Interviewer: The binder covers a patch on a bacterial HTH merR-type domain-containing protein. Here are the sequences.

Target: MFSDDTTPVYAISVAAQLAGLHPQTLRQYDKLGLVSPQRTNGRNRLYSARDIARLQEVADLSAAGVSLEGIRRVLELQAEVERLRDEIETFTREKRSTALVLWNPSRRRGA

Starting binder: SELERAERRLRRRERRALRAIDEAGGDLRGRARAVNELISELDPMYAETSDPEFRRLIFRAGRRAARRAIASS

Predicted starting complex, target first:
Amino acid sequence: MFSDDTTPVYAISVAAQLAGLHPQTLRQYDKLGLVSPQRTNGRNRLYSARDIARLQEVADLSAAGVSLEGIRRVLELQAEVERLRDEIETFTREKRSTALVLWNPSRRRGA
Amino acid sequence: SELERAERRLRRRERRALRAIDEAGGDLRGRARAVNELISELDPMYAETSDPEFRRLIFRAGRRAARRAIASS
Repeated sequence: MFSDDTTPVYAISVAAQLAGLHPQTLRQYDKLGLVSPQRTNGRNRLYSARDIARLQEVADLSAAGVSLEGIRRVLELQAEVERLRDEIETFTREKRSTALVLWNPSRRRGA
Repeated sequence: SELERAERRLRRRERRALRAIDEAGGDLRGRARAVNELISELDPMYAETSDPEFRRLIFRAGRRAARRAIASS
């Protein structure tokens, strides 16, 4: 199940306007794998709020003179940070659950 | 005047979209539909005018609606 900020619902024109980019630039970023929105039936690009935030950051980095490969690396690191944050949240929830629950061999562990 | 009529059309379309976004509330797809529709209506208005002030008004209207749609929950 998608959270609201990852649900792909916004048309390319909306995403472009919020990012301050031309729609063709968004298509180029998709082609290059920098920001790849979901497609319905392989045709219509739909962007999530998270996709739009990534587009805004790519635009900011580009304006600051960061190379395309530098931008790609930033996006990869951000994905890794999100993965690690999710992992930490799961570990913290599991630890809290263990501390609060009496011994129960059938208890399911998170992650 | 022509400009005044065009501005009234713009404001009417924006108000309708903002109302639709607010009425959709937690319905993410409803909010997205409203803003996607507004922008599709604004694009030809933007293309038809060369007046930089009116273009700016059109851009602001679309941006306000898009920000409202994303911020709503």

What is that surface like?

Designer: A loop carrying the target's T7, V9, Y10 and A11 leads into a helix with S13, V14, Q17 and L18, so it mixes hydrophobic side chains with polar groups. The binder's second helix lies across the loop and the start of that helix, while its third reaches Q17 and L18. All structures and binding outcomes here are computed, and none is measured.

Interviewer: With that design as the baseline, the first mutant has L28E, A32Y and N36W. The binder's L28 rests on the target's D4, T7 and V9, and A32 on V9 and Y10. N36 lies against Y10 and A11 and hydrogen-bonds to the backbone of V9 and A11. What happens?

Designer: Computed binding goes down sharply, and no reliable bound arrangement emerges. Two bulky rings may crowd the target's loop, tryptophan cannot reproduce the amide's hydrogen bonding, and glutamate brings charge near D4. Any of these could be responsible.

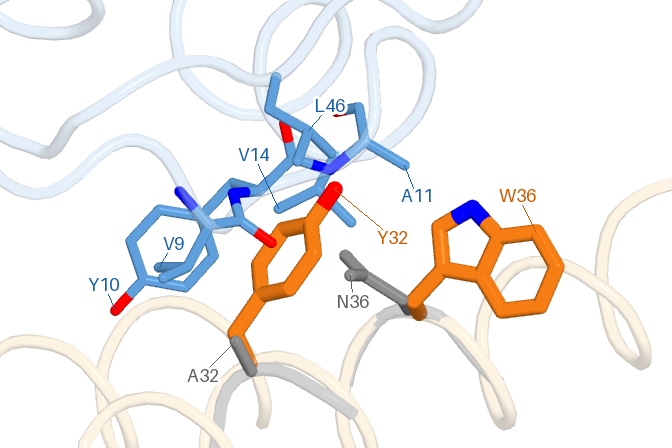
N36W and A32Y are overlaid on the baseline pose near target V9, Y10 and A11, with old side chains gray, new ones orange and target residues blue. These views use one predicted model apiece and draw its polar contacts as dashes; the text goes by what most predictions agree on, which may be fewer bonds.

Interviewer: What about I39G with R67F? The binder's I39 sits against the target's S13 and V14, while R67 only grazes L18.

Designer: The pair is expected to help and becomes the baseline. G39 just brushes S13, but F67 now nestles against L18. A hydrophobic ring plausibly suits leucine better than arginine does, and removing isoleucine may let the helix settle closer. I can't divide the credit.

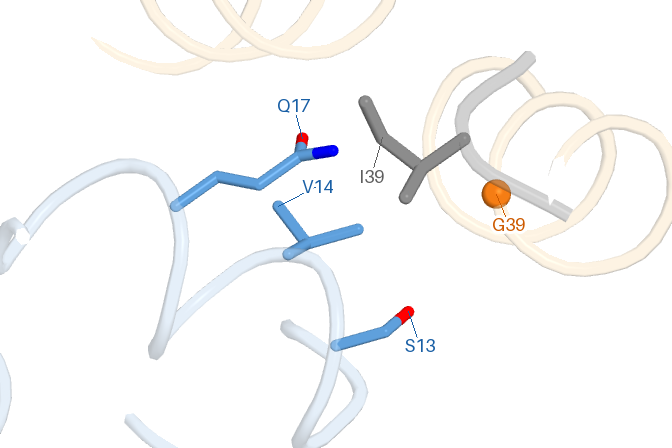
I39G is shown with target S13, V14 and Q17.

Interviewer: Next come F59Y, F67E and A69E. The binder's F59 leans on the target's Q17 and F67 on L18, and A69 is just within reach of Y10.

Designer: These are predicted to be very damaging, so the baseline stays. Without a dependable pose there are no new contacts to read. I suspect the carboxylate replacing the ring beside L18, though the other changes could contribute.

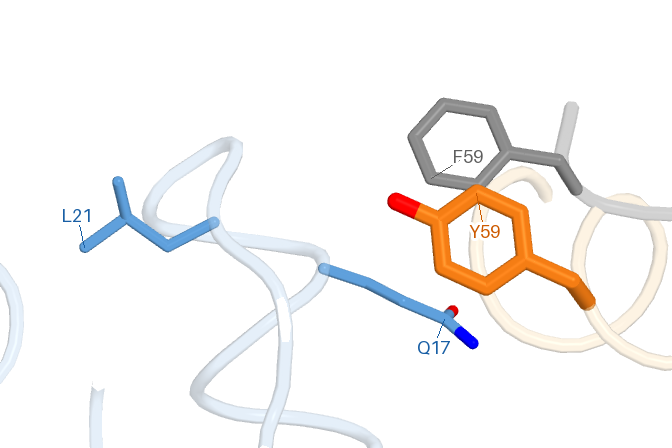
F59Y appears beside target Q17 and L21.

Interviewer: And V35L, G39A and A69K? The binder's V35 meets the target's Y10 and V14, G39 skims S13, and A69 skims Y10.

Designer: Computed binding drops steeply, and the binder's placement becomes uncertain. All three side chains grow, which could hold the helices off the target. Position 39 held isoleucine at the start, so alanine's size alone is a weak explanation.

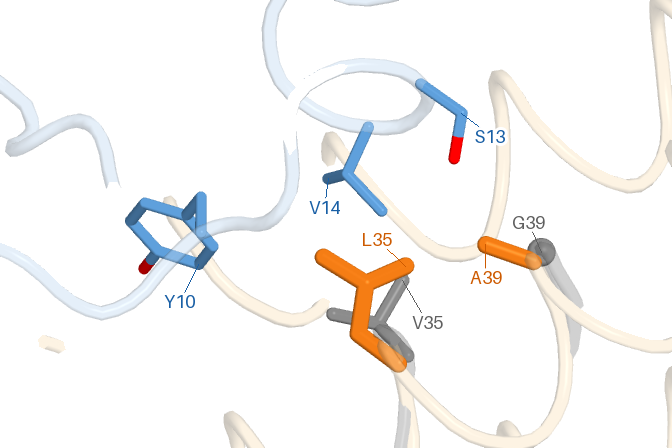
V35L and G39A are superimposed on the baseline pose near target Y10, S13 and V14.

Interviewer: Take E14D, F59W and I70A. The binder's E14 has no lasting target contact, F59 rests on the target's Q17, and I70 touches Y10, L18 and A49.

Designer: This combination is predicted to be advantageous, and all three are carried forward. W59 hydrogen-bonds with Q17, including through backbone, while A70 keeps only L18 and D14 stays off the interface. The binder's L28 also loses D4, and V35 loses Y10. Tryptophan offers a broad ring and a hydrogen-bond donor, so better pairing with Q17 may outweigh the lost packing, but it isn't tested alone.

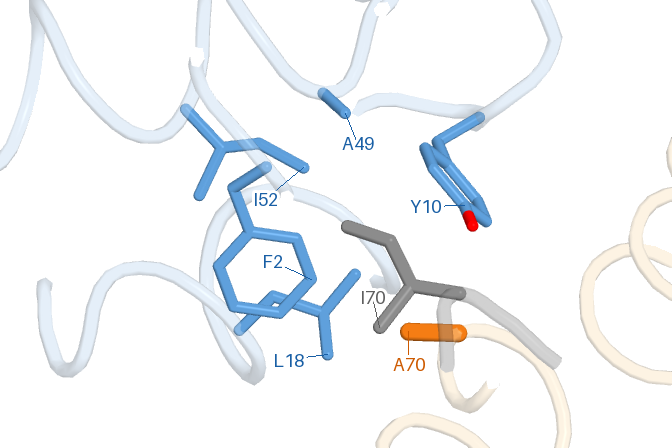
I70A is shown among target F2, Y10, L18, A49 and I52.

Interviewer: How about L28V, A32S and F67N? The binder's L28 now covers the target's T7 and V9, A32 covers V9 and Y10, and F67 covers L18.

Designer: They are expected to hurt badly, leaving no trustworthy pose. Valine has less reach than leucine, and serine and asparagine put polar groups against hydrophobic partners, so packing may weaken on both helices.

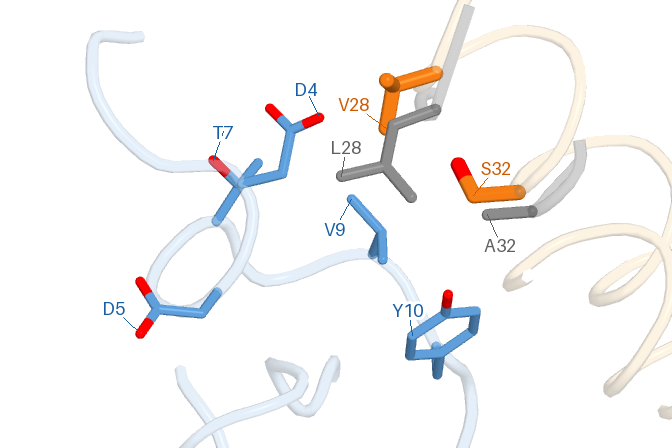
L28V and A32S are drawn near target T7, V9 and Y10.

Interviewer: What do E23R and E48A do? Neither binder glutamate keeps a contact with the target.

Designer: They are predicted to be tolerated, with binding about level, and aren't adopted. Neither replacement engages the target, which probably explains why even a charge reversal matters so little.

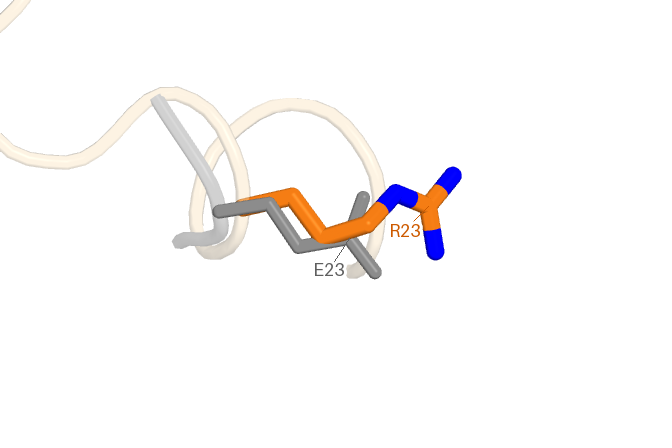
E23R is shown with no target residue close enough to draw.

Interviewer: Then L28D and A66N, where the binder's L28 lies on the target's T7 and V9, and A66 on L18?

Designer: Computed binding falls a long way, and no convincing complex forms. Both changes set polar groups against hydrophobic side chains, where they would likely shed water without gaining a partner.

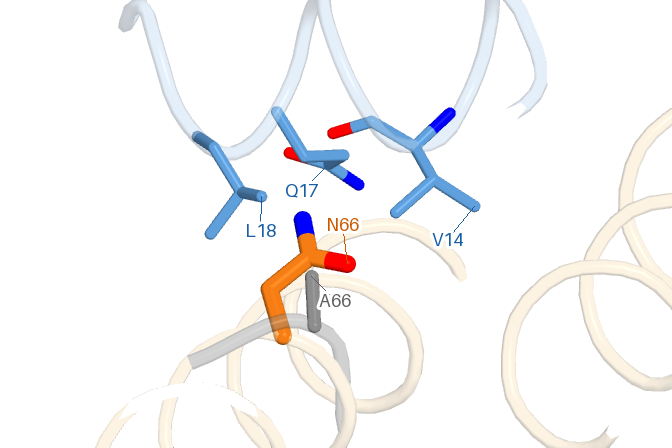
A66N is placed on the baseline pose beside target V14, Q17 and L18.

Interviewer: Consider N36D with D43Y. The binder's N36 bonds to the target's backbone at V9 and A11, and D43 lightly touches S13.

Designer: The prediction is that they are severely damaging, with no settled pose. Aspartate has nearly asparagine's shape but cannot donate a side-chain hydrogen bond, so it may leave a backbone carbonyl unpaired. The large tyrosine could also interfere.

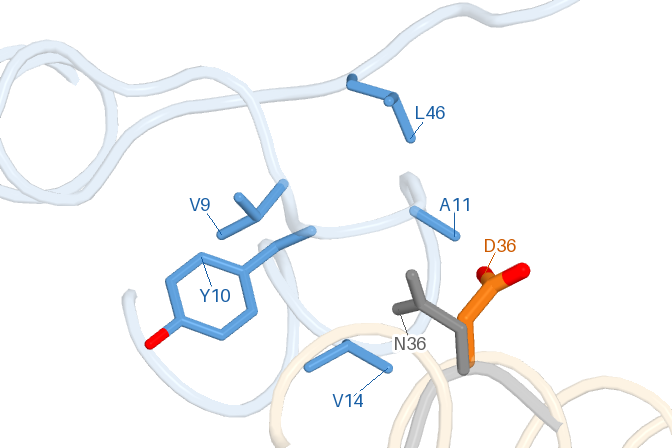
N36D is overlaid on the baseline pose near target V9, Y10 and A11.

Interviewer: Suppose L28V and A32S return, with F67 left intact. The original binder residues share the target's V9, with L28 also on T7 and A32 on Y10.

Designer: Computed binding again goes far down, and the pose is unreliable. The earlier loss therefore didn't require F67N. The packing around V9 seems sensitive even to modest changes, though I can't say which of these matters more.

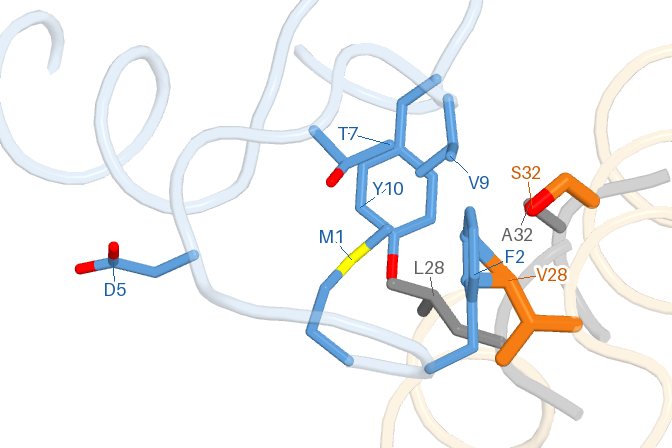
L28V and A32S appear with target residues including T7, V9 and Y10.

Interviewer: What if N36D is paired with F67K? The binder's N36 holds the target's loop backbone, and F67 sits on L18.

Designer: That is expected to hurt greatly, and the binder finds no clear position. Both the hydrogen-bond donor and the ring are gone. The starting design manages with arginine at 67, so I lean toward blaming N36D, without proof.

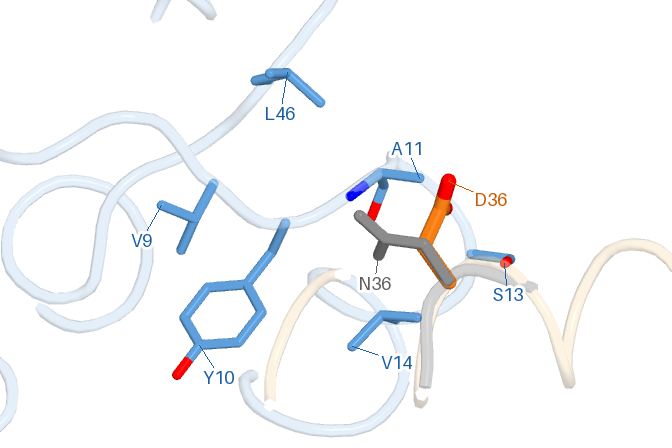
N36D is set on the baseline pose among target V9, Y10, A11 and S13.

Interviewer: Now N36E, W59Y and A66L. The binder's N36 bonds to the target's V9 and A11, W59 bonds to Q17, and A66 touches L18.

Designer: Computed binding goes down heavily, with no credible pose to inspect. Glutamate is longer than asparagine and lacks its donor, tyrosine moves the ring's polar group, and leucine may overfill the space by L18. Several contacts are at risk together.

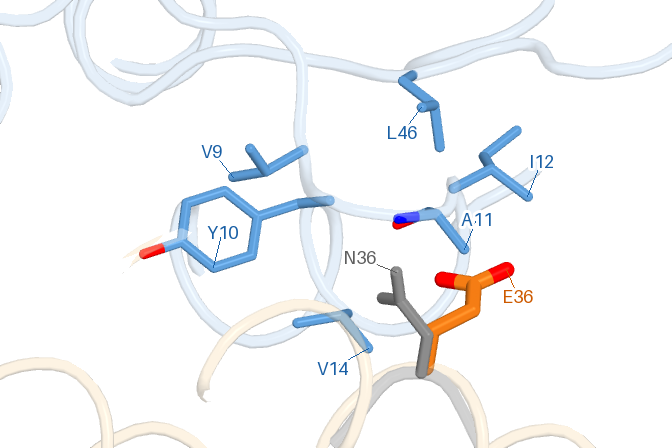
N36E is superimposed on the baseline pose near target V9, Y10, A11 and I12.

Interviewer: And A32I with V35M? The binder's A32 lies against the target's V9 and Y10, and V35 against V14.

Designer: The pair is predicted to be highly damaging, and the bound arrangement is unresolved. Both replacements are hydrophobic, so shape is the likelier problem. This face of the helix may lie too close to the target for larger side chains.

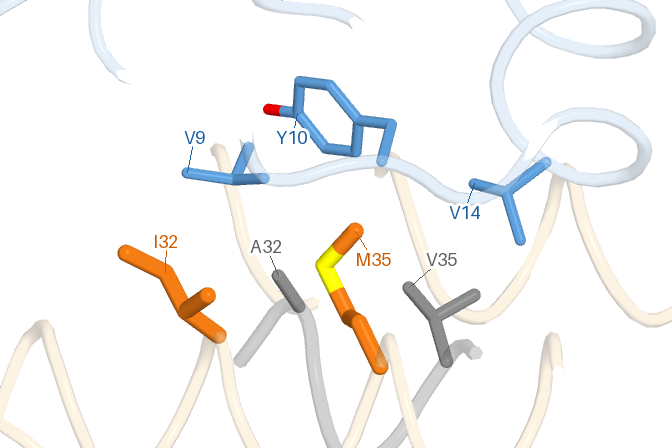
A32I and V35M are shown facing target V9, Y10 and V14.

Interviewer: What of G26S, D43S and E48A? The binder's loop residue G26 and its E48 have no persistent target contacts, and D43 grazes the target's S13.

Designer: Computed binding drops markedly, and no firm pose remains. The contacts don't explain it. E48A appeared in a tolerated mutant, which points toward the other two. Perhaps the binder's turn needs glycine's flexibility.

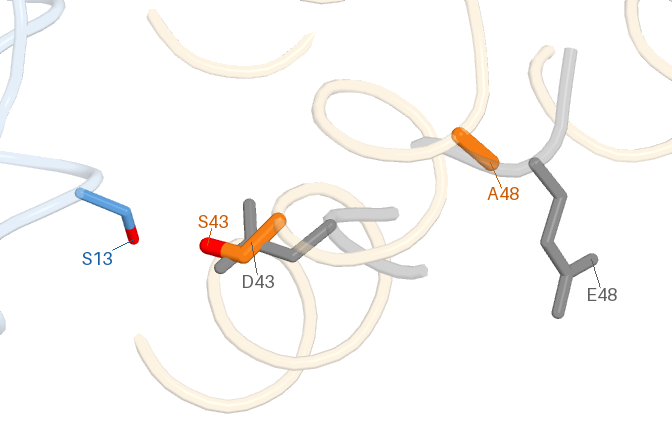
D43S and E48A are shown with target S13.

Interviewer: How do A66F and A69Q fare? The binder's A66 meets the target's L18, and A69 has a glancing contact with Y10.

Designer: They are expected to hurt a great deal, and the docking is uncertain. A ring at 66 may simply not fit. Asparagine, leucine and phenylalanine there all accompany losses, which suggests limited room, although each comes with other changes.

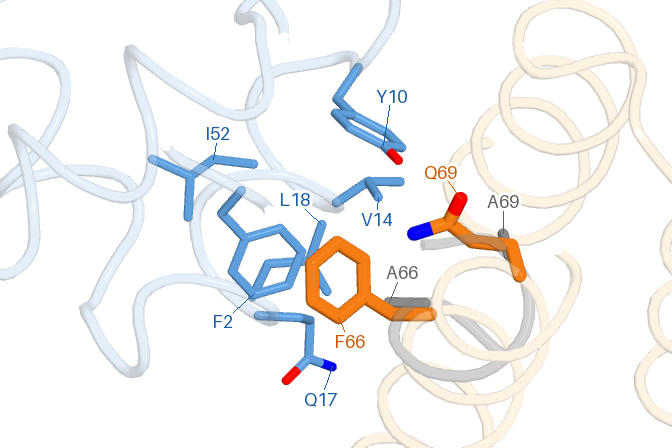
A66F and A69Q are overlaid on the baseline pose near target Y10, V14, Q17 and L18.

Interviewer: Here are V35A, D43T and E48A. The binder's V35 touches the target's V14, D43 brushes S13, and E48 makes no regular contact.

Designer: Computed binding goes up, and this mutant becomes the baseline. A35 still rests on V14, T43 still brushes S13, and A48 stays clear, so the contacts reveal no obvious cause. Alanine favors helices and may allow a closer fit at 35, consistent with the losses involving leucine and methionine. Removing two negative charges could also contribute.

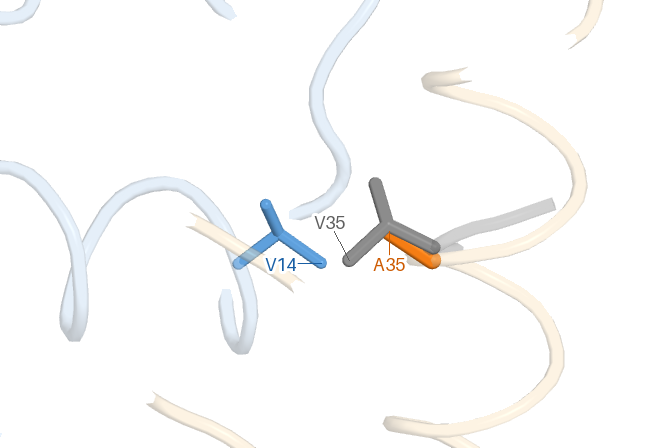
V35A is drawn beside target V14.

Interviewer: What about S1M, E2D and P44R? None of those binder residues stays in touch with the target.

Designer: They are predicted to be strongly damaging, with no reliable pose, and the baseline stands. Contacts offer no explanation. Replacing proline might reshape the second helix, but that is a guess.

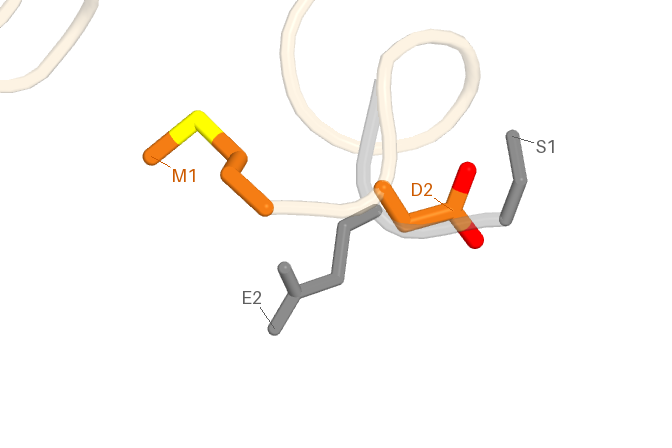
S1M and E2D are placed on the baseline pose, with no target residue near enough to draw.

Interviewer: And R13L with S72P, at two binder positions that also lack stable target contacts?

Designer: Computed binding is essentially unchanged, so they aren't kept. Neither new residue engages the target, although the binder's L28 loses its contact with the target's V9. Proline is probably acceptable because it falls in the tail, beyond the helix.

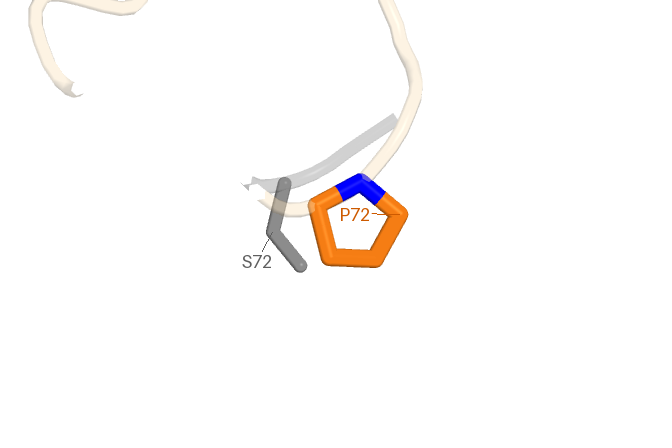
S72P is shown without any target residue in drawing range.

Interviewer: Then E2D and R5E, in the binder's first helix, where neither original residue holds on to the target?

Designer: These are predicted to be tolerated, with no real gain, and the baseline is retained. Both remain off the interface, while the binder's A66 picks up the target's V14. This makes E2D a less likely cause of the loss with S1M and P44R.

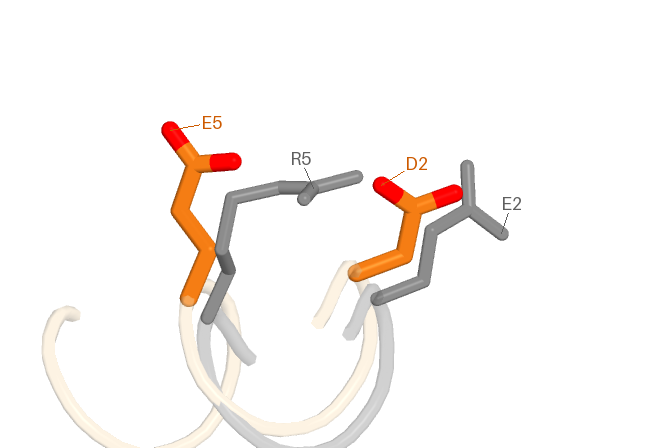
E2D and R5E are shown with no target residue close enough to include.

Interviewer: Which design comes out best overall?

Designer: The one carrying E14D, V35A, I39G, D43T, E48A, F59W, R67F and I70A. Its computed binding is far above the starting design's, and its interface is predicted with confidence.

Final binder: SELERAERRLRRRDRRALRAIDEAGGDLRGRARAANELGSELTPMYAATSDPEFRRLIWRAGRRAAFRAAASS

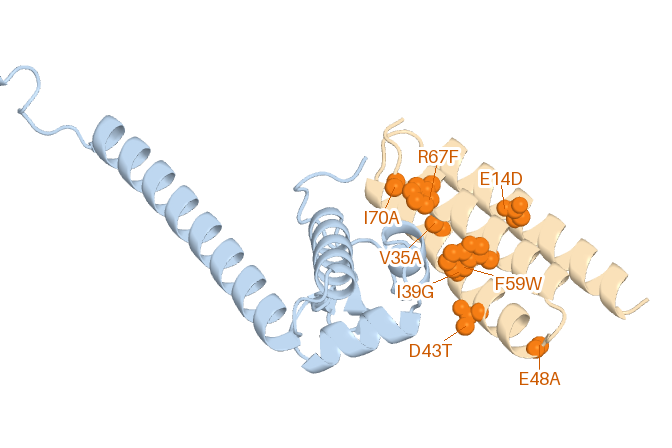
The whole final complex shows the target in pale blue and the binder in pale orange, with side chains that differ from the start as orange spheres.

Interviewer: So what does this target want from a binder?

Designer: The predictions favor a close fit of small residues, with a few larger ones and well-placed hydrogen bonds. On the binder's second helix, that means leucine at 28 against the target's V9, alanine at 32 against V9 and Y10, and alanine at 35 against V14. Asparagine at 36 bonds to the backbone of V9 and A11, and every mutant replacing it loses predicted binding. Glycine at 39 is part of the favored combination.

On the third helix, they favor tryptophan at 59 hydrogen-bonding with the target's Q17, and a hydrophobic cluster around L18, made of phenylalanine at 67 and alanines at 66 and 70.

They disfavor extra bulk at binder positions 32, 35 and 66, polar or charged replacements facing the target's V9 and L18, and acids at 36. The binder's G26 and P44 are also safer left alone. Because the changes always come in groups, the support for these patterns is firmer than for any single substitution.